The target was a DUF4468 domain-containing protein from Arcicella.

Target sequence: MKKTLLIGLSLLMSTYTFSQTPSSFDREEVVEVKNTKAKLYANAQTWIAKTFGDYKSVIQFEDKEQGRLIIKGLSDLGINSYPDFKYTITIDVKENKYRYSINDIQMGFGNYEDKIASTYSPFEENISGLKTVKLKLDNITALSTSNMSKKELKKHEEEVNSLKGTYGRVSFRISKVKEILDSISNSLKTAMKSNDDF

Starting nanobody: QVKLEESGGGLVQAGRSLRLSCAASEHLSGFLRMGWFRQAPGKERESVAVIIISSGSTSYADSVKGRFTISRDNAKKTLYLQMNSLKPEDTAVYYCAASTPTRGSFLSWGQGTQVTVSS

Structure prediction before any mutation:
Amino acid sequence: MKKTLLIGLSLLMSTYTFSQTPSSFDREEVVEVKNTKAKLYANAQTWIAKTFGDYKSVIQFEDKEQGRLIIKGLSDLGINSYPDFKYTITIDVKENKYRYSINDIQMGFGNYEDKIASTYSPFEENISGLKTVKLKLDNITALSTSNMSKKELKKHEEEVNSLKGTYGRVSFRISKVKEILDSISNSLKTAMKSNDDF
Amino acid sequence: QVKLEESGGGLVQAGRSLRLSCAASEHLSGFLRMGWFRQAPGKERESVAVIIISSGSTSYADSVKGRFTISRDNAKKTLYLQMNSLKPEDTAVYYCAASTPTRGSFLSWGQGTQVTVSS
């Protein structure tokens, strides 16, 4: 118990810079791979079961003839102060190719202790919020301080530090969501190359 | 149940090198992060090195930066820690650990391997 809850949270301090942040992390990709439609469908089902635990609890739609699977995923960031986020994955398979999408990304807020959010909002709001904080920070740091009283200078410094803190926290959260989405994409691609029989 | 098994620990003189291995029961692409942790007697377990599997991006504790290198071999399902210029303060049990894209915390752990660095 102790080693599970305490260990991994402080090491993962990476941030996006403002110039590197796209307006959405939704993704869609067509991937060519030499495999039958039936094998790709089976590989996708196996990947869902291994990655998301109970297959039945995450599946929202499956149609083997159409070759479509839709799931609702939930991920926690593994970081204190950040609850989970959720998303929708659609997989469409055909002979020798598949398409997948990840969209409807919702960032959780609220009760941290259970790592289960009480409310969710579109992840795009987190991205736009980062841009807003950066603009505010740039504006306040461009102000001349030479004519400020001692009291005014202290308040200026406090607001600058507060905005820097907010920017750092939001940037960090955004970067960790990207890491998880990249992991999901890469693990799916590896699984779809499988030729395991039996 | 993912299984992680460390090997390569032992007794080594200060200034020498040692390489730890961690064999995983599953392909590494199923992990979000993998890392090496250590626990010296009477101290809390601490992070040593972490790799983000999808990007290959790495991070290190300040105390080992420049001396230790984390790496992996996807074909062998194995994570490595190359430990150069070993010091007595590197003496600890070293653990391999992994997280997943649904559970970002390190929840999968090996049994540990002892590294002892003598003067």
């Amino acid at each position: 118990m102790k080693k599970t809850l305490l260990i991994g949270l402080s090491l993962l301090m990476s941030t996006y810079t403002f110039s590197q942040t796209p307006s959405s992390f939704d993704r869609e990709e067509v991937v060519e791979v030499k495999n039958t439609k039936a094998k790709l469908y089976a590989n996708a089902q196996t990947w869902i079961a291994k990655t998301f635990g109970d297959y039945k609890s995450v599946i929202q739609f499956e149609d083997k003839e159409q070759g479509r699977l839709i799931i609702k995923g939930l991920s926690d960031l593994g970081i204190n102060s950040y609850p989970d986020f959720k998303y929708t994955i659609t997989i469409d398979v055909k002979e020798n190719k598949y398409r997948y999408s990840i969209n409807d990304i919702q960032m959780g807020f609220g009760n941290y202790e259970d790592k289960i959010a009480s409310t969710y909002s579109p992840f795009e709001e987190n991205i736009s919020g980062l841009k807003t904080v950066k603009l505010k920070l740039d504006n306040i740091t461009a102000l001349s301080t030479s004519n400020m009283s001692k009291k005014e200078l202290k308040k200026h410094e406090e607001e600058v530090n507060s905005l820097k803190g907010t920017y750092g926290r939001v940037s960090f959260r955004i970067s960790k969501v990207k890491e998880i989405l990249d992991s999901i994409s890469n693990s799916l691609k590896t699984a779809m190359k499988s030729n395991d029989d039996f | 149940q993912v299984k992680l098994e460390e090997s390569g620990g032992g007794l080594v003189q200060a200034g020498r090198s040692l390489r730890l291995s961690c064999a995983a029961s599953e392909h590494l692409s199923g992990f979000l992060r993998m890392g090496w942790f250590r626990q010296a007697p009477g101290k809390e377990r601490e992070s040593v090195a972490v790799i983000i599997i999808s990007s290959g991006s790495t991070s290190y504790a300040d105390s080992v930066k420049g001396r230790f290198t984390i790496s992996r071999d996807n074909a062998k399902k194995t994570l490595y820690l190359q430990m150069n210029s070993l010091k007595p303060e590197d003496t600890a049990v070293y653990y391999c650990a992994a997280s997943t894209p649904t559970r970002g915390s390190f929840l999968s752990w090996g049994q540990g391997t002892q590294v002892t660095v003598s003067s």

Every structure and every shift in binding here came from a computer model judging predicted interfaces, and none was measured.

The first step, I52F+S59T+R103N (numbered straight along the chain), was predicted to reduce affinity sharply compared with the reference, meaning the best design so far. The binder's Ile52, in CDR2, had rested against the target's Glu179. Its Ser59 had no lasting contact, and its Arg103, in CDR3, only grazed the target's Asp76. The variant could not be placed reliably, so no single change could be blamed, and the starting design remained the reference.

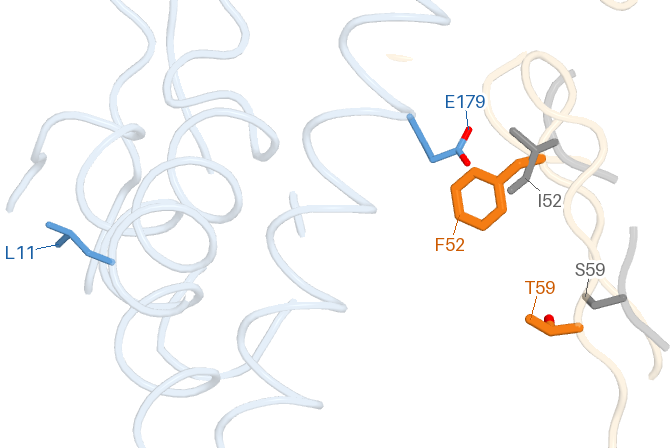
I52F+S59T, with old side chains in gray, new ones in orange, and the target's Leu11 and Glu179 in blue. Dashes in these pictures mark polar contacts in a single prediction; a bond that most other predictions lack is treated as absent in the text.

Predicted affinity after S54K+S59I+G104N fell steeply. The binder's Ser54, in CDR2, had sat against the target's Asp182, while its Gly104, in CDR3, had hydrogen-bonded backbone to backbone with the target's Asp76. Both small residues became larger, and no dependable binding geometry emerged. Crowding at either site was a plausible cause.

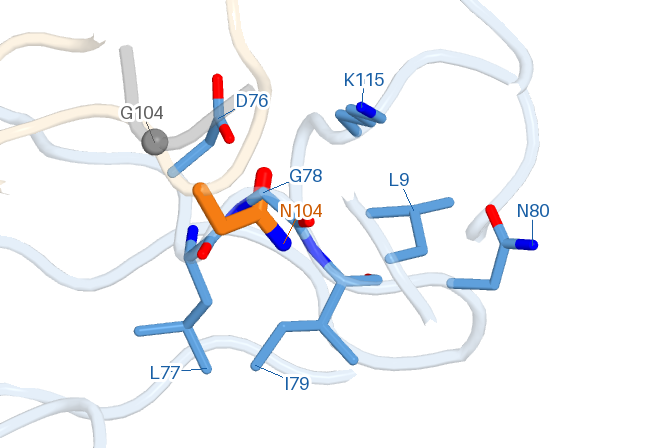
G104N, shown with the target's Asp76, Leu77 and Gly78.

When we introduced I52T, what we saw in the model was roughly steady binding. Threonine leaned on the target's Glu179 as isoleucine had. Both side chains branch close to the backbone, so a compact shape may have mattered more here than a purely hydrophobic surface. With no clear gain, the reference kept Ile52.

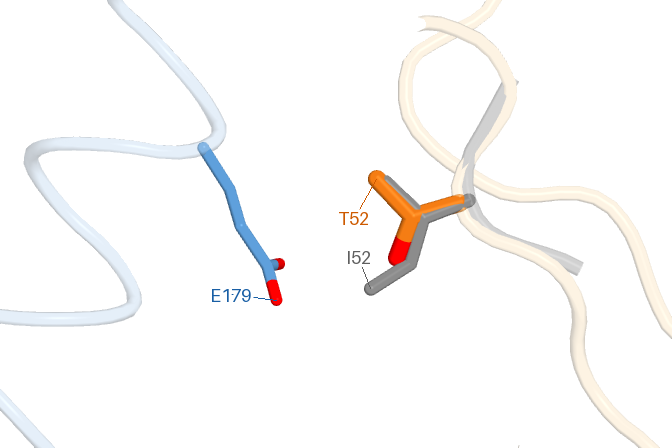
I52T beside the target's Glu179.

G104S, compared with the reference, was predicted to weaken binding greatly. The binder's Ser104 lost glycine's hydrogen bonds to the target's Asp76 and merely brushed that residue, Leu77 and Ile180. The effects spread: the binder's Arg33 lost its salt bridge to the target's Glu179, and its Pro101 left the target's Ser75 and Ile184 for Thr51 and Ser183. Asp76 lies in a strand, where backbone pairing needs precise alignment, and serine's polar side chain apparently upset that fit.

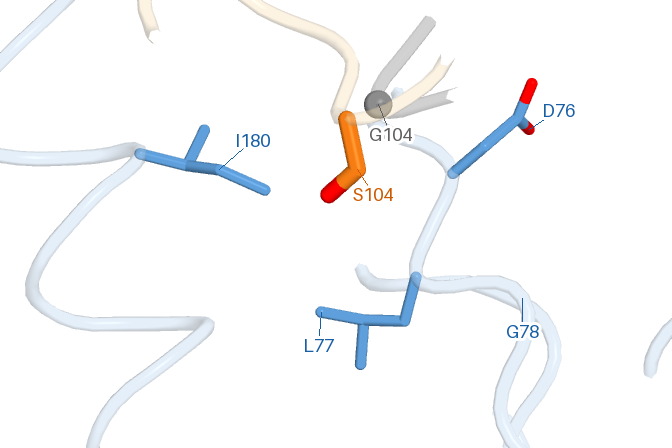
G104S among the target's Asp76, Leu77, Gly78 and Ile180.

Computed affinity after L32Y+S105K+L107F was about unchanged. In CDR1, Tyr32 kept leucine's contacts with the target's Glu179 and Ile180, added a hydrogen bond to Glu179 and reached Ser183. In CDR3, Lys105 settled against the target's Gly78, while Phe107 found no steady partner. However, the salt bridge from the binder's Arg33 disappeared, and its Ser54 traded the target's Asp182 for Asn186. Gains and losses seemed to cancel, and the reference stood.

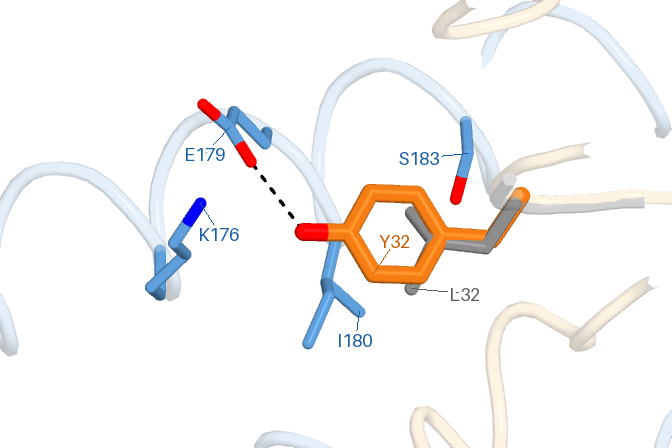
L32Y with the target's Lys176, Glu179, Ile180 and Ser183.

With L32F+R33L+T102K, what we saw was far looser predicted binding. The binder's Arg33 had paired with the target's Glu179 and hydrogen-bonded to the backbone of Leu77, despite the like charge of nearby Lys176. The binder's Thr102 had lain against the target's Phe52 and paired with the backbone of Asp76. Leucine cannot form a salt bridge, and lysine is much longer than threonine, so either could have hurt, but the variant gave no trustworthy structure to check.

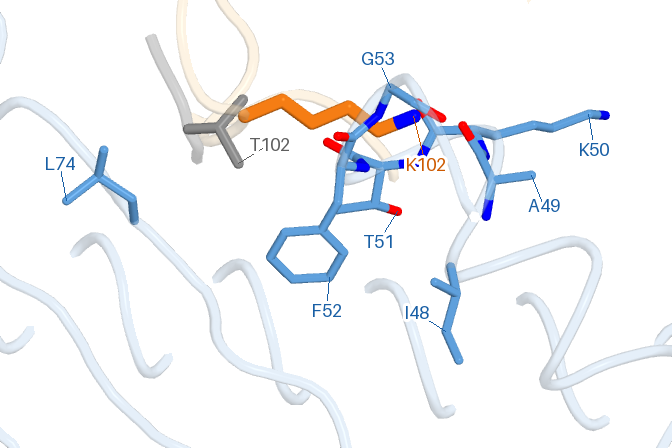
T102K near the target's Thr51, Phe52 and Leu74.

I52H was predicted to reduce affinity relative to the reference. The binder's His52 still touched the target's Glu179 and now hydrogen-bonded to it, and the binder's Ser54 gained a hydrogen bond to the target's Asn186. The contacts therefore did not explain the loss. Perhaps the new bonds failed to repay the cost of stripping water from polar groups.

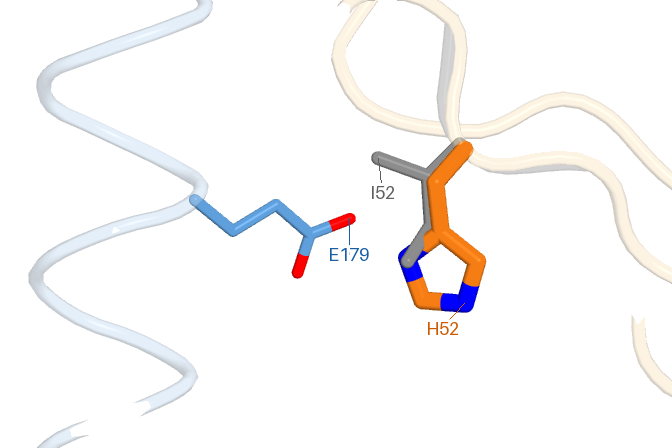
I52H next to the target's Glu179.

Modelled affinity after S29M+L32N+F106L was greatly reduced. In CDR1, Ser29 had hydrogen-bonded to the target's Thr190, and Leu32 had covered the target's Glu179 and Ile180, all on a helical stretch. The binder's Phe106 had made no steady contact. Methionine lacks serine's hydroxyl and asparagine lacks leucine's greasy surface, so CDR1 may have lost its hold on the helix, though the variant's position was too uncertain to tell.

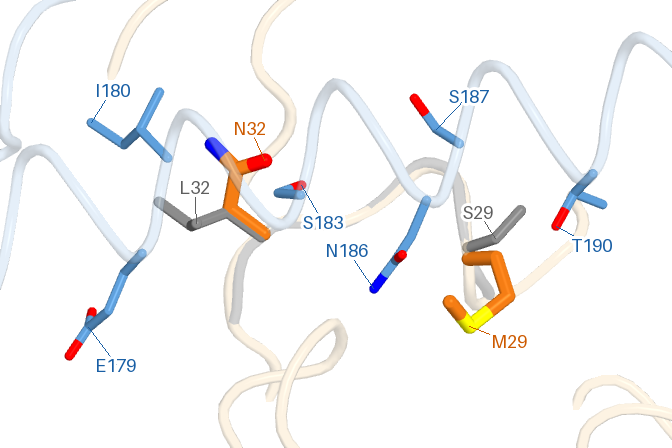
S29M+L32N with the target's Glu179, Ile180 and Thr190.

When we introduced S54K alone, what we saw was much looser computed binding, with no convincing placement on the target. You might have expected lysine to pair with the target's Asp182, which serine had touched. But a salt bridge needs suitable geometry as well as opposite charges, and lysine was probably too long. This change could by itself have accounted for the second step's result.

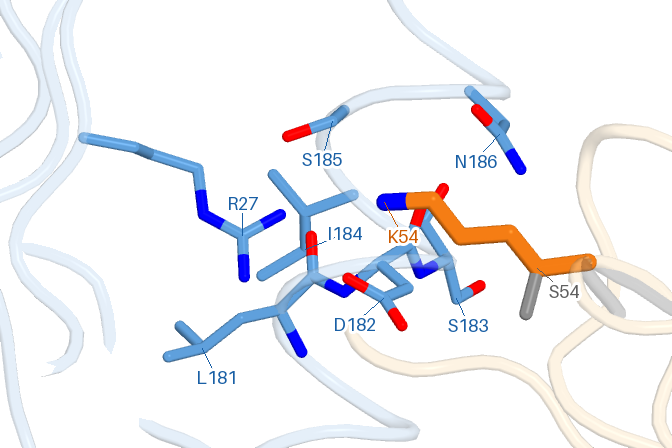
S54K with the target's Asp182, Ser183 and Asn186.

T102E+R103K+S105N, set against the reference, was predicted to cut affinity severely. The binder's Arg103 and Ser105 had only skimmed the target, whereas its Thr102 had been seated against the target's Phe52. As with lysine earlier, a longer, charged residue at binder position 102 came with an unresolved complex. That suggested a preference for something compact and neutral, although neither change was tested alone.

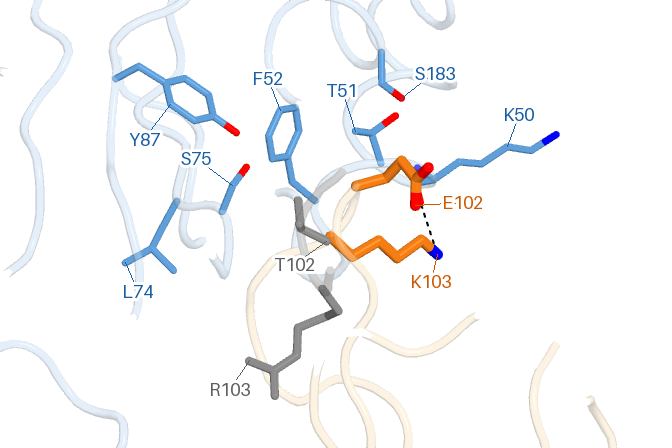
T102E+R103K with the target's Thr51, Phe52, Leu74 and Ser75.

Expected affinity after S59T+S105A+L107F dropped a long way. Binder positions 59 and 107 had no stable contact before or after. Ala105 still grazed the target's Asp76 and Gly78, losing only serine's faint touch on the target's Lys115. Yet the nanobody shifted on the target, and these local contacts did not explain why.

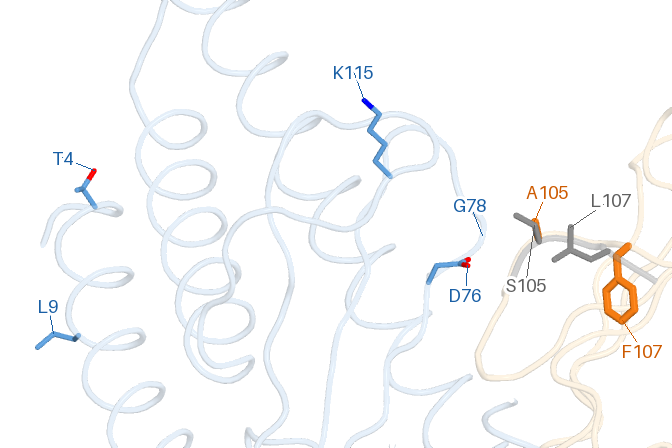
S105A+L107F with the target's Asp76, Gly78 and Lys115.

On introducing P101Q, we saw far weaker binding in the prediction. The binder's Pro101 had nestled against the target's helical Ile184 while its backbone hydrogen-bonded to the target's Ser75, in the strand. With glutamine, no reliable arrangement was found. Proline's ring offers a nonpolar surface and restricts the backbone, so it probably both fitted this spot and held CDR3 in shape.

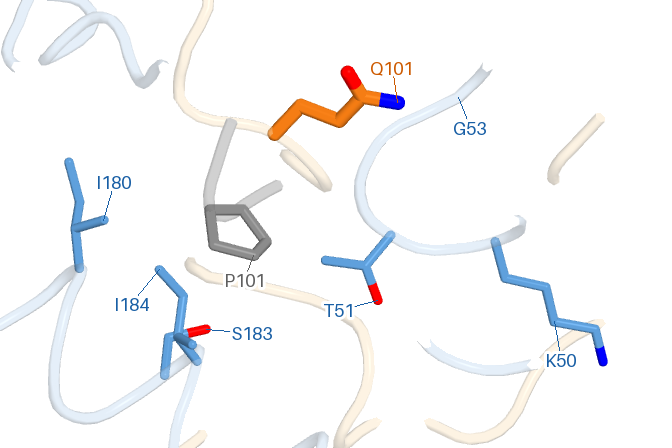
P101Q with the target's Thr51, Ile180, Ser183 and Ile184.

G30F, compared with the reference, was predicted to enhance affinity. In CDR1, Gly30 had scarcely reached the target's Ser187, whereas Phe30 lay against the target's Lys50. An aromatic ring can rest along lysine's hydrocarbon chain, and the gain plausibly came from covering surface that glycine had left unused. This design became the reference.

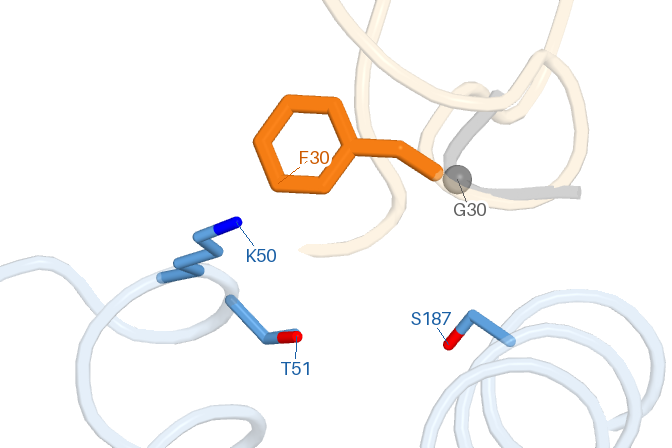
G30F with the target's Lys50, Thr51 and Ser187.

Predicted affinity after F30G+L32T+S54I was much reduced. This step removed the binder's new ring, shortened the residue that had covered the target's Glu179 and Ile180, and put a bulkier, hydrophobic side chain by the target's Asp182. Each could have contributed, and no credible complex emerged to separate them. The reference kept Phe30.

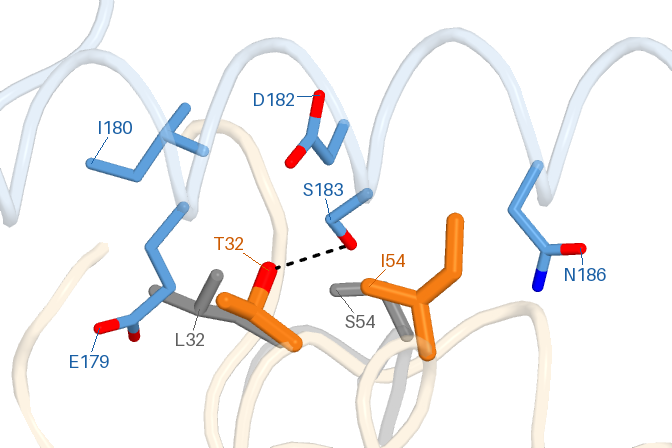
L32T+S54I with the target's Glu179, Ile180 and Asp182.

When we introduced P101K+G104K+F106W, what we saw was far looser modelled binding. The binder's Pro101 and Gly104 had tied CDR3 to the target's Ser75 and Asp76 through backbone hydrogen bonds, while its Phe106 had no regular partner. The variant could not be positioned with any certainty. Long, charged lysines likely disrupted the close approach to the strand, though a role for tryptophan could not be excluded.

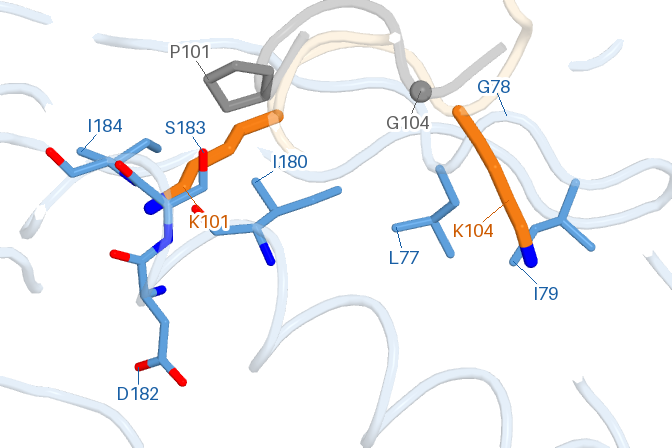
P101K+G104K with the target's Leu77, Gly78, Ile180 and Ile184.

F31L+G104A+L107H was predicted to raise affinity above that of the reference. In CDR1, Phe31 had hardly met the target's Ser183, but Leu31 hydrogen-bonded to it through its backbone, and neighbouring Phe30 now lay across the target's Ser187, Thr190 and Ala191. In CDR3, Ala104 kept the backbone pairing with the target's Asp76, gave up glycine's additional hydrogen bond to it, and gained contact with the target's Leu77. The binder's His107 made no steady contact, and its Arg103 lost a salt bridge to Asp76 that was present in the reference.

A methyl group may have suited the target's Leu77 better than serine's hydroxyl had, but the changes came together, so none could claim the credit. All were carried into the new reference.

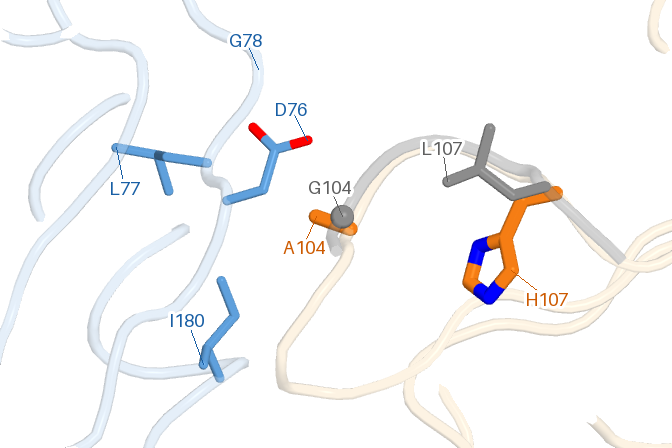
G104A+L107H with the target's Asp76, Leu77, Gly78 and Ile180.

Computed affinity after S54D fell heavily. The binder's Asp54 left the target's Asp182 and instead touched and hydrogen-bonded to Asn186, while over in CDR3, Ala104 lost its backbone bond to the target's Asp76. Repulsion between the new aspartate and Asp182 may have nudged the binder enough to break that pairing. The reference kept Ser54.

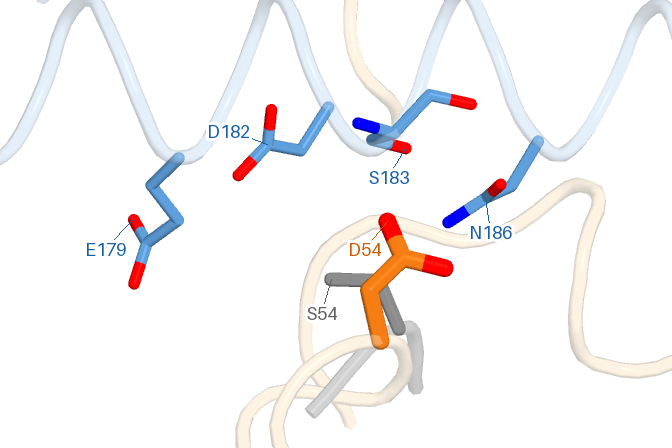
S54D with the target's Glu179, Asp182, Ser183 and Asn186.

The best design overall thus carried G30F+F31L+G104A+L107H. It was predicted to bind far better than the starting nanobody, and its interface was modelled with confidence.

Final sequence: QVKLEESGGGLVQAGRSLRLSCAASEHLSFLLRMGWFRQAPGKERESVAVIIISSGSTSYADSVKGRFTISRDNAKKTLYLQMNSLKPEDTAVYYCAASTPTRASFHSWGQGTQVTVSS

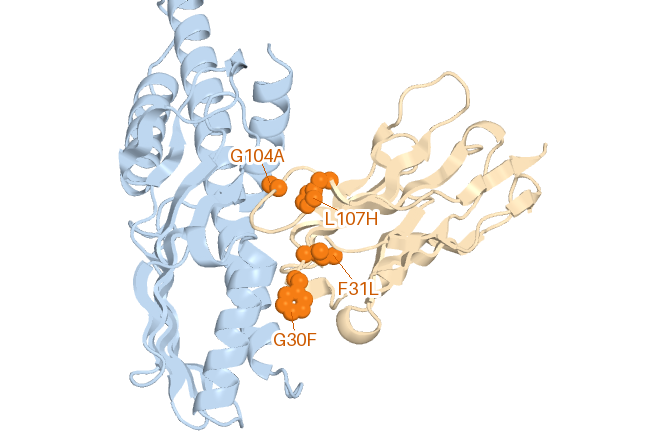
The whole final complex, with the target in pale blue, the binder in pale orange and the side chains that differ from the start as orange spheres.

So what did this target want from a binder? The predictions favored a CDR3 whose backbone paired with the target's strand at Ser75 and Asp76. That went with proline at binder position 101 against the target's Ser183 and Ile184, a compact, neutral threonine at 102 against the target's Thr51 and Phe52, and glycine or alanine at 104. Serine at 104 fared badly, as did every variant with a long polar or charged residue at any of these positions.

Along the target's helix, the predictions favored broad coverage by CDR1: His27 and Ser29 on the target's Thr190, an aromatic ring at binder position 30, a backbone hydrogen bond from 31, a sizeable side chain such as leucine at 32, and Arg33 paired with the target's Glu179. In CDR2 they favored isoleucine or threonine over histidine at 52, and a small, neutral serine at 54, where both lysine and aspartate were costly. Above all, they argued against adding polar contacts at the expense of the backbone pairing with the target's Asp76.